# Fitting a minibinder to a SpoIIAA-like protein

A tryptophan projects from a helix of the target, a SpoIIAA-like protein from Hymenobacter, near loops bearing a methionine, a phenylalanine and several acidic residues. A 93-residue minibinder began with its second and third helices against this surface. All structures and effects on binding described here were computed from predicted models, and none was measured.

Target: MNTVVYDSPGFTLIQDSCQEWLLLEWRGLHDATTIEQCCGIVLENVRRTRYTKILDDASEILDGWRETIDWIEKNFFRRLAAEGVQYVALVNAMDWPARQCMGTLLRHIEQPRVDMFDFDEVAQARTWLQAASTVPAR

Starting binder: LERLIELHEEAARRMGEAAGRFSPEERAFFERVRRMKRNMEERVRREAASLSPEERRELEETIRMVLRRLGRMAARISPVLARIFEEVLRKLR

Co-folded model of the target and the binder:
């Protein structure tokens, strides 16, 4: 069952209760403010659901968030790991400058386990998440 | 670079000619391609003259990769979209 938890022009958060993961859909231009706001919403919902897996679909994101990359690694991905997230399937952007930002971000992430898939590989991303072994969050 | 942009534009144009018969899934794909084309053209126009030779090469390889991946998506959606991208991709070589 997919439940839309938050919806805006640039960001949608969906709870997939059958798969027990959160689906993030990013679209359009973002900056430090919108990134921080949307990441905060995701963290609140990770705490609420205790889900350990995220499908992070950034296929339609544009740029504007390059200066926020360090913040995202430290204050989003590290916190996801601290809250029990073990796997993130990251779906890469179609837009050239956004792909550069995504590549830089991926090189900075140490935890949780993140694998990148391209925008035409969402089915593979879902299969990877489904197969990923988890330990119950504490 | 201009040649790669023209191939992307050709794909969008041919989809537009067929759009009256598109299913919802085909139309959604078409709209995604149109958004990406517009964004790419604007960025190239704004930034291409200031790119180093290495950056230009990386941009060109990215555009080629995106076209190939769009072709794979198109092939999973419908024969009409598959044919359009097969013909465009043939010119990519």
């Amino acid at each position: 069952m997919n439940t839309v938890v938050y919806d805006s022009p640039g960001f949608t958060l969906i709870q997939d209760s059958c798969q027990e993961w959160l689906l993030l859909e990013w679209r359009g231009l973002h900056d430090a403010t919108t990134i921080e706001q949307c990441c905060g919403i995701v963290l609140e919902n990770v705490r609420r659901t205790r889900y350990t897996k995220i499908l992070d679909d950034a296929s339609e994101i544009l740029d504007g968030w390059r200066e926020t990359i360090d913040w995202i690694e430290k204050n989003f991905f590290r916190r996801l790991a601290a809250e029990g997230v073990q796997y993130v399937a990251l779906v890469n952007a179609m837009d050239w400058p956004a792909r550069q930002c995504m590549g830089t971000l991926l090189r900075h992430i140490e935890q949780p386990r993140v694998d990148m898939f391209d925008f035409d590989e969402v089915a593979q991303a879902r299969t990877w998440l489904q197969a990923a072994s988890t330990v119950p969050a504490r | 670079l201009e040649r790669l942009i023209e191939l992307h534009e050709e794909a969008a144009r041919r989809m537009g000619e067929a759009a009256g018969r598109f299913s919802p899934e085909e139309r959604a794909f078409f709209e995604r391609v149109r958004r990406m084309k517009r964004n790419m053209e604007e960025r190239v126009r704004r930034e291409a003259a200031s790119l180093s030779p290495e950056e230009r090469r990386e941009l060109e390889e990215t555009i080629r990769m995106v076209l190939r991946r769009l072709g794979r998506m198109a092939a999973r959606i419908s024969p009409v979209l598959a044919r359009i991208f097969e013909e465009v991709l043939r010119k990519l070589r």

Every mutation was made in the binder, each time starting from the best design so far, the current lead.

## Round 1: Arg32Val and Arg69Leu

Arg32 hydrogen-bonded to target Ser59 and formed a salt bridge with Glu60, while Arg69 lay against target Phe119 and paired with Asp118, Asp120 and Glu121. Predicted affinity was far lower. The variant could not be placed reliably, plausibly because neither aliphatic replacement could complement the acidic loops.

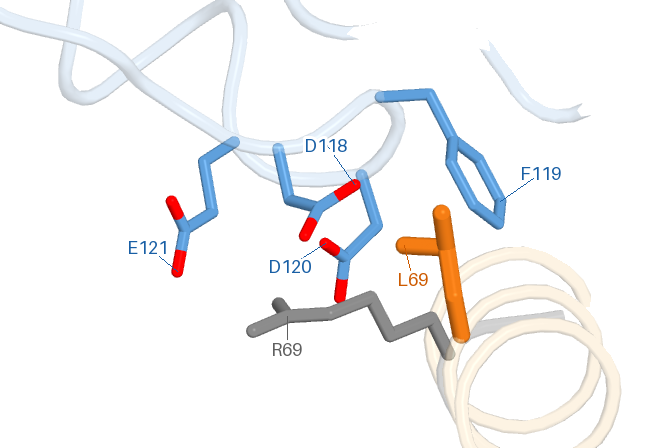
Arg69Leu, overlaid on the earlier pose near target Asp118, Phe119, Asp120 and Glu121, with the old side chain gray, the new one orange and target residues blue. These views use one predicted model apiece and draw its polar contacts as dashes; the text goes by what most predictions agree on, which may be fewer bonds.

## Round 2: Thr62Ile and Arg69Lys

Thr62 touched target Trp96, and Arg69 served the acidic loop around Phe119. The variant scored level with the current lead, which stayed. Ile62 still met Trp96, and Lys69 kept the salt bridges to Asp118 and Asp120 but not Glu121, suggesting that another cation could do much of the arginine's work.

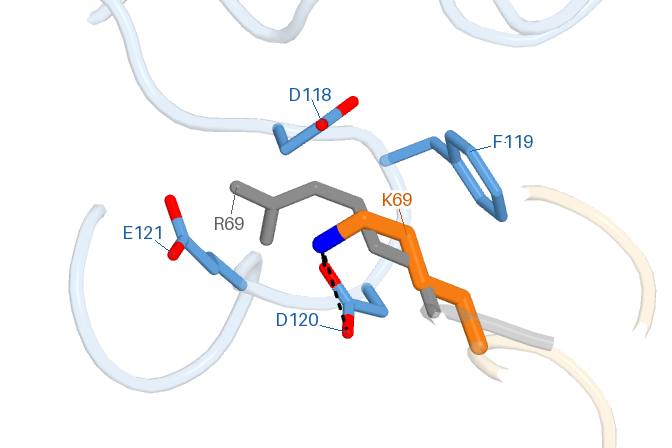
Arg69Lys beside target Asp118, Phe119, Asp120 and Glu121.

## Round 3: Thr62Ile

Thr62, next to target Trp96, was now mutated alone. Predicted affinity was essentially unchanged, and the mutation was not kept. Isoleucine, branched like threonine but lacking its hydroxyl, touched the same ring and found no new partner.

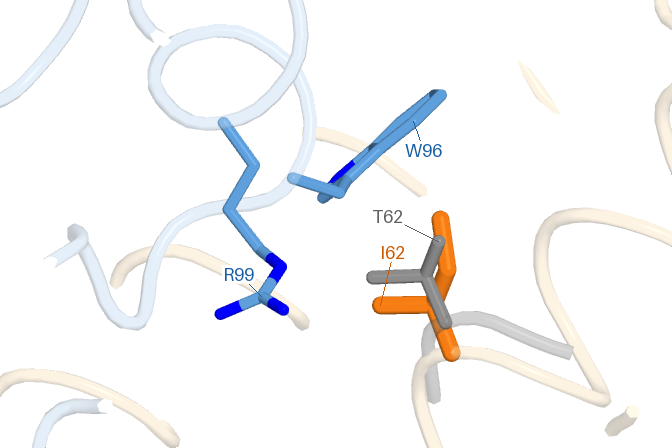
Thr62Ile with target Trp96 and Arg99.

## Round 4: Met40Phe

Met40, on the second helix, had no consistent contact with the target. The variant was expected to be a stronger binder and became the current lead. Phe40 made no lasting contact either, so the interface did not explain the gain; the rigid ring may have improved the binder's own packing.

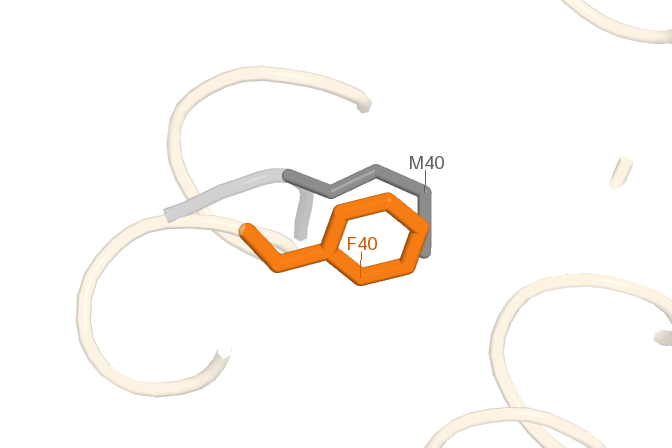
Met40Phe, with no target residue near enough to be drawn.

## Round 5: Ala28Phe and Leu70Tyr

Ala28 stood clear of the target, and Leu70 rested against target Phe119. The pair scored below the current lead. Phe28 found no partner, while Tyr70 reached target Met94 as well as Phe119. Binder Leu51 and Leu59 both left target Trp96, which may have outweighed the added contact.

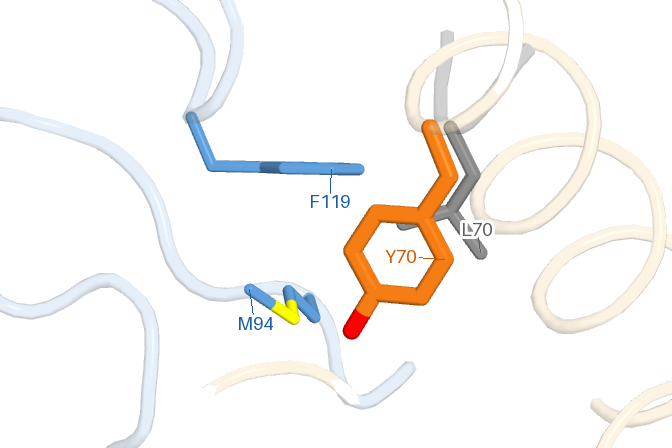
Leu70Tyr beside target Met94 and Phe119.

## Round 6: Thr62Ile

The threonine beside target Trp96 was replaced again, now with Phe40 present. This variant was inferior by the score. Ile62 kept the Trp96 contact and binder Met36 lost touch with target Asp95, a small change that did not clearly account for the decline.

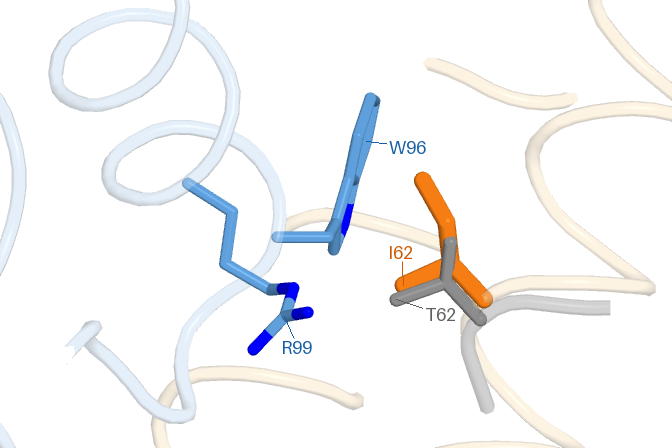
Thr62Ile near target Trp96 and Arg99.

## Round 7: Asn39Arg and Arg72Asn

Asn39 only grazed target Leu62, and Arg72 formed a salt bridge with target Asp120. Predicted affinity was lower. Arg39 settled against Leu62, but Asn72 offered Asp120 only a neutral hydrogen bond. The lost charge pair was a plausible cause, although neither mutation was tested alone.

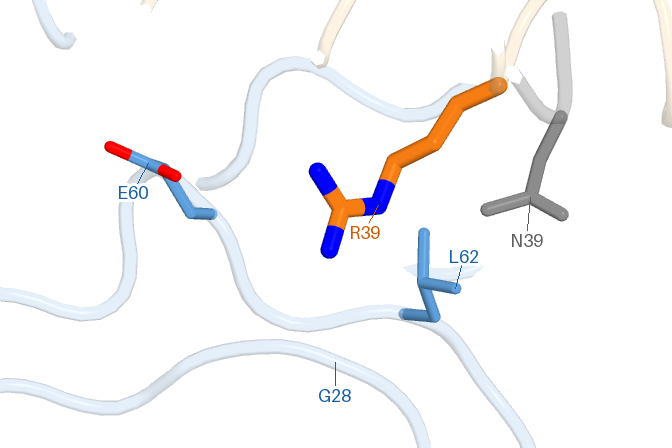
Asn39Arg with target Gly28, Glu60 and Leu62.

## Round 8: Leu59Trp and Met73Glu

Leu59 leaned on target Trp96, and Met73 lay against target Phe119 and Asp120. The result was expected to be a weaker binder. Trp59 reached both Trp96 and Pro97, but Glu73 lost Phe119 and only brushed Asp120. A carboxylate was probably unwelcome by that acidic loop, and binder Arg32 also lost its salt bridge to target Glu60.

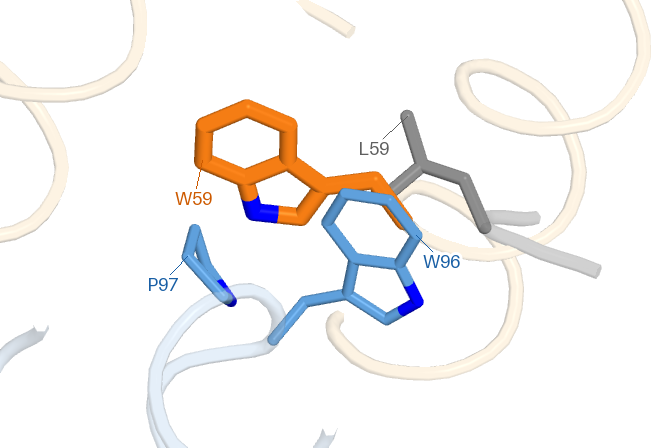
Leu59Trp beside target Trp96 and Pro97.

## Round 9: Leu59Arg

Leu59, a neighbor of target Trp96, was the only residue changed. The variant scored below the current lead. Arg59 touched target Pro97 instead, and binder Leu51 also came away from Trp96, so poorer coverage of the indole may have been the cost.

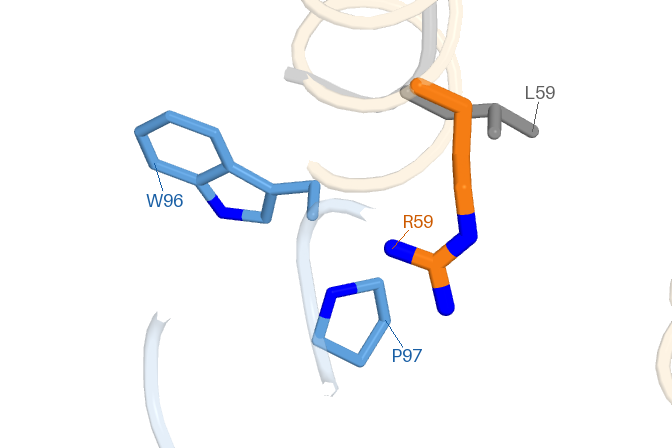
Leu59Arg near target Trp96 and Pro97, with the old binder overlaid on the new pose.

## Round 10: Leu59Tyr and Met73Glu

Leu59 again started against target Trp96, and Met73 against Phe119 and Asp120. Predicted affinity was lower. Tyr59 preserved the Trp96 contact, but Glu73 hardly met the target, and binder Arg32 lost its bonds to target Ser59 and Glu60. The echo of round 8 cast suspicion on the shared glutamate without isolating it.

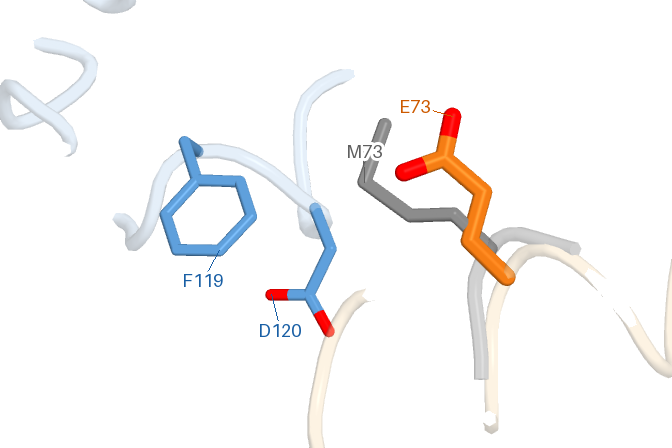
Met73Glu beside target Phe119 and Asp120.

## Round 11: Leu59Arg and Leu70Tyr

Leu59 contacted target Trp96, and Leu70 contacted target Phe119. The combination was superior by the score and became the current lead. Tyr70 spanned target Met94 and Phe119, and this time Arg59 stayed on Trp96, joined by binder Phe40 and Arg43 as Leu51 withdrew.

Since Arg59 alone had scored below the same lead, the tyrosine made the difference in this setting. Its broad ring may have seated the helix so that other side chains could gather around the indole.

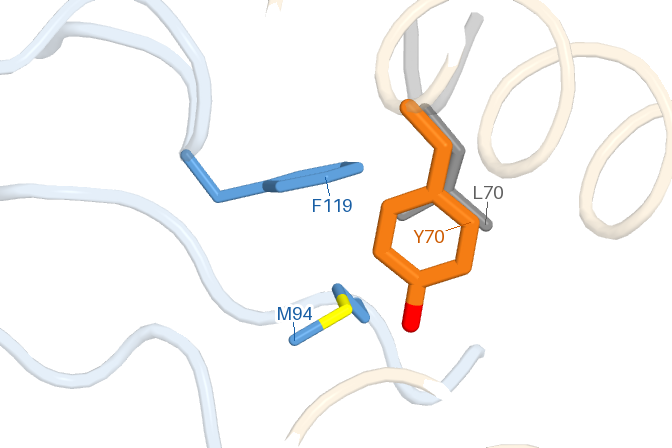
Leu70Tyr with target Met94 and Phe119.

## Round 12: Arg59His and Arg69Leu

Arg59 lay along target Trp96, and Arg69 paired with target Asp118, Asp120 and Glu121. The variant was expected to be a much weaker binder. His59 held on to Trp96, though binder Thr62 and Ile63 did not. Leu69 touched Phe119 and Asp120 but could form no salt bridges. As in round 1, removing this charge seemed costly, though again another mutation came with it.

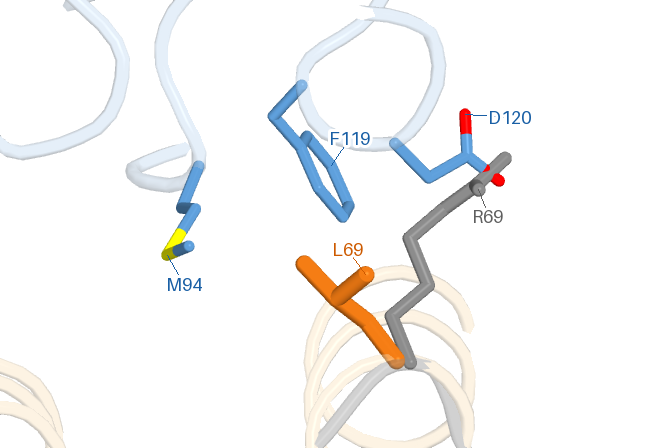
Arg69Leu near target Met94, Phe119 and Asp120, with the old binder overlaid on the new pose.

## Round 13: Ala28Phe and Met65Arg

Ala28 had no regular partner, and Met65 touched target Arg99. Predicted affinity was higher, and both mutations were carried forward. The pose shifted: Phe28 lay against target Arg27, while Arg65 contacted Phe119 and bridged to Asp118 and Asp120, despite the like charge of Arg99 nearby. Binder Arg35 gave up its salt bridge to target Glu60. Either the aromatic ring against an arginine or the new charge pairs could have driven the gain.

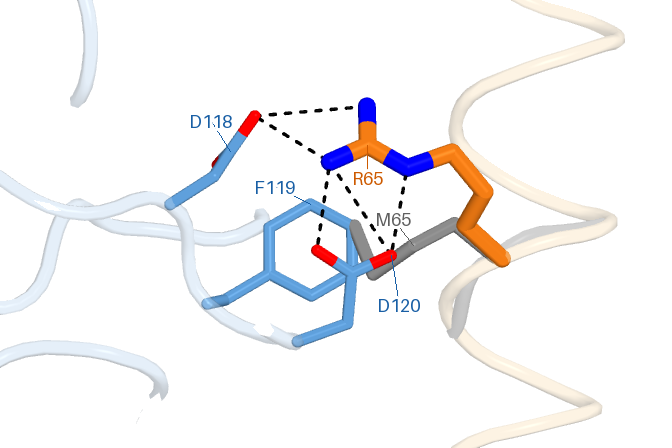
Met65Arg beside target Asp118, Phe119 and Asp120, with the old binder overlaid on the new pose.

## Round 14: Met36Val

Met36 stretched across target Glu60, Leu62 and Met94. This single mutation scored far below the current lead. Val36 touched only target Asp95, while binder Asn39 left target Leu62 and binder Arg32 left Arg27. Methionine's long, flexible chain probably filled a space that short, branched valine could not.

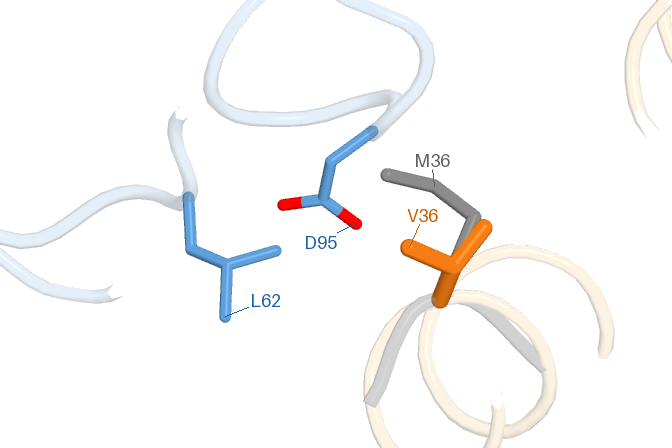
Met36Val near target Leu62 and Asp95, with the old binder overlaid on the new pose.

## Round 15: Arg35Asn and Phe40Ala

Arg35 rested on target Leu62, and Phe40 by now contacted target Met94 and Trp96. Predicted affinity was much lower. Asn35 scarcely reached Leu62, Ala40 had no stable contact, and binder Arg69 lost its hold on target Asp57 and Phe119. Removing the ring likely left a gap, consistent with round 4, although shortening residue 35 may have contributed.

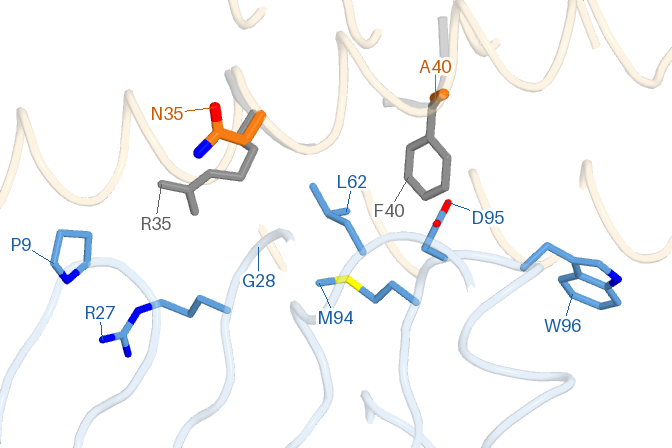
Arg35Asn and Phe40Ala with target Pro9, Arg27, Gly28, Leu62, Met94, Asp95 and Trp96.

## Round 16: Thr62Ile and Arg69Lys

In the shifted pose, Thr62 touched target Phe119. Arg69 bonded to target Asp57, Ser59 and the Phe119 backbone, and lay against Met94 and Phe119. The variant was expected to be a stronger binder and became the current lead.

Ile62 reached target Trp96, Arg99 and Phe119, and binder Val44 joined it at Trp96. Lys69 gave up Asp57 and Ser59 but kept the rest. This pair had made no difference in round 2, so the new pose may have given isoleucine more nonpolar surface to cover.

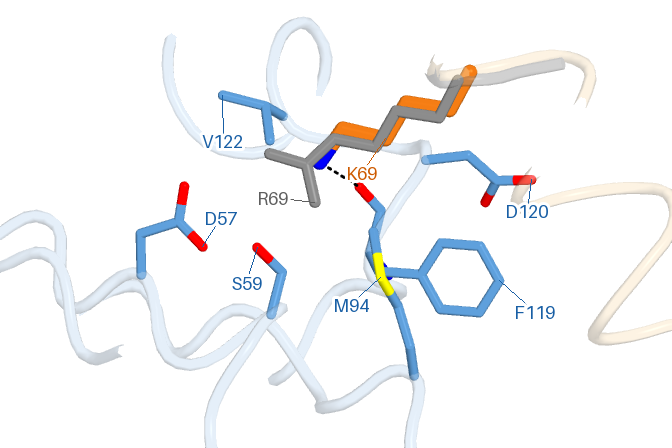
Arg69Lys among target Asp57, Ser59, Met94, Phe119, Asp120 and Val122.

## Round 17: Arg65Tyr

Arg65 paired with target Asp118 and Asp120, touched Phe119 and sat near Arg99. The mutant was far inferior by the score. Tyr65 contacted Phe119 and hydrogen-bonded to Asp118, but the salt bridges were gone, and binder Phe28 and Arg32 came off target Arg27. The stiff, bulky ring may have disturbed the whole pose.

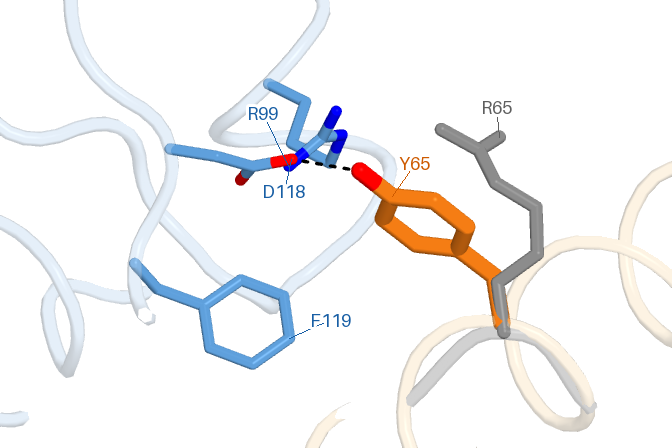
Arg65Tyr near target Arg99, Asp118 and Phe119, with the old binder overlaid on the new pose.

## Round 18: Ile63Leu and Arg65Met

Ile63 touched target Trp96, and Arg65 bridged to target Asp118 and Asp120. Predicted affinity was about the same, so the current lead stayed. Leu63 kept Trp96, and Met65 kept only Phe119, shedding both the salt bridges and the like-charge encounter with Arg99. Unless Leu63 compensated, the charge at 65 was dispensable, pointing to shape as tyrosine's likelier problem.

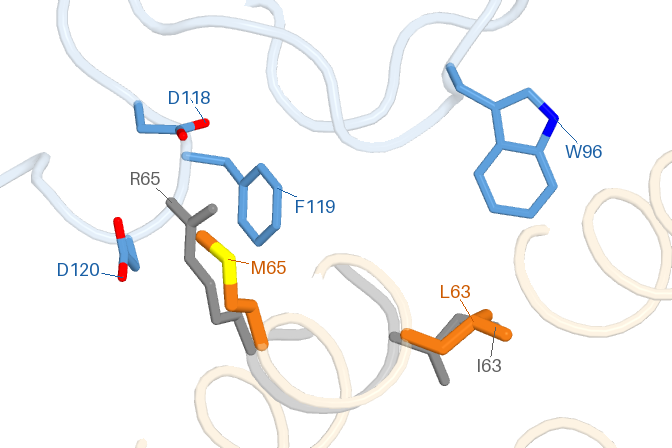
Arg65Met and Ile63Leu with target Trp96, Asp118, Phe119 and Asp120.

## The resulting design

The best design overall came from round 16 and carried Ala28Phe, Met40Phe, Leu59Arg, Thr62Ile, Met65Arg, Arg69Lys and Leu70Tyr. Its interface was modelled with confidence, and its predicted affinity was far higher than the starting binder's.

Final binder: LERLIELHEEAARRMGEAAGRFSPEERFFFERVRRMKRNFEERVRREAASLSPEERREREEIIRRVLRKYGRMAARISPVLARIFEEVLRKLR

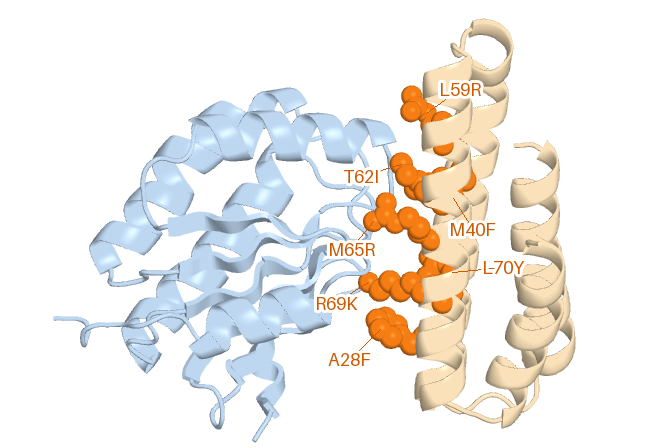
The whole final complex, with the target pale blue, the binder pale orange and side chains that differ from the start as orange spheres.

## What this target wants

The predictions favored broad coverage of target Trp96, Met94 and Phe119. Binder Phe40, Val44, Ile62 and Ile63 surrounded Trp96 along with the long side chains of Arg43, Glu47 and Arg59. Val66 and Lys69 covered Met94 and Phe119, with Tyr70 against Met94. The clearest preferences were for an aromatic ring at binder position 40 and a long, flexible methionine at 36, reaching target Leu62 and Met94.

Around this patch, the models favored cations facing the acidic loops: binder Arg32 by target Glu60, Arg43 by Asp95, and arginine or lysine at 69. Position 65 appeared to suit a flexible chain, either arginine or methionine.

The models argued against valine at 36 and tyrosine at 65 and, from paired mutations only, against alanine at 40, leucine at 69, asparagine at 72 and glutamate at 73. Phe28, Arg59, Ile62 and Tyr70 each appeared in both higher- and lower-scoring variants, so the predictions favored them only with suitable neighbors and a suitable pose.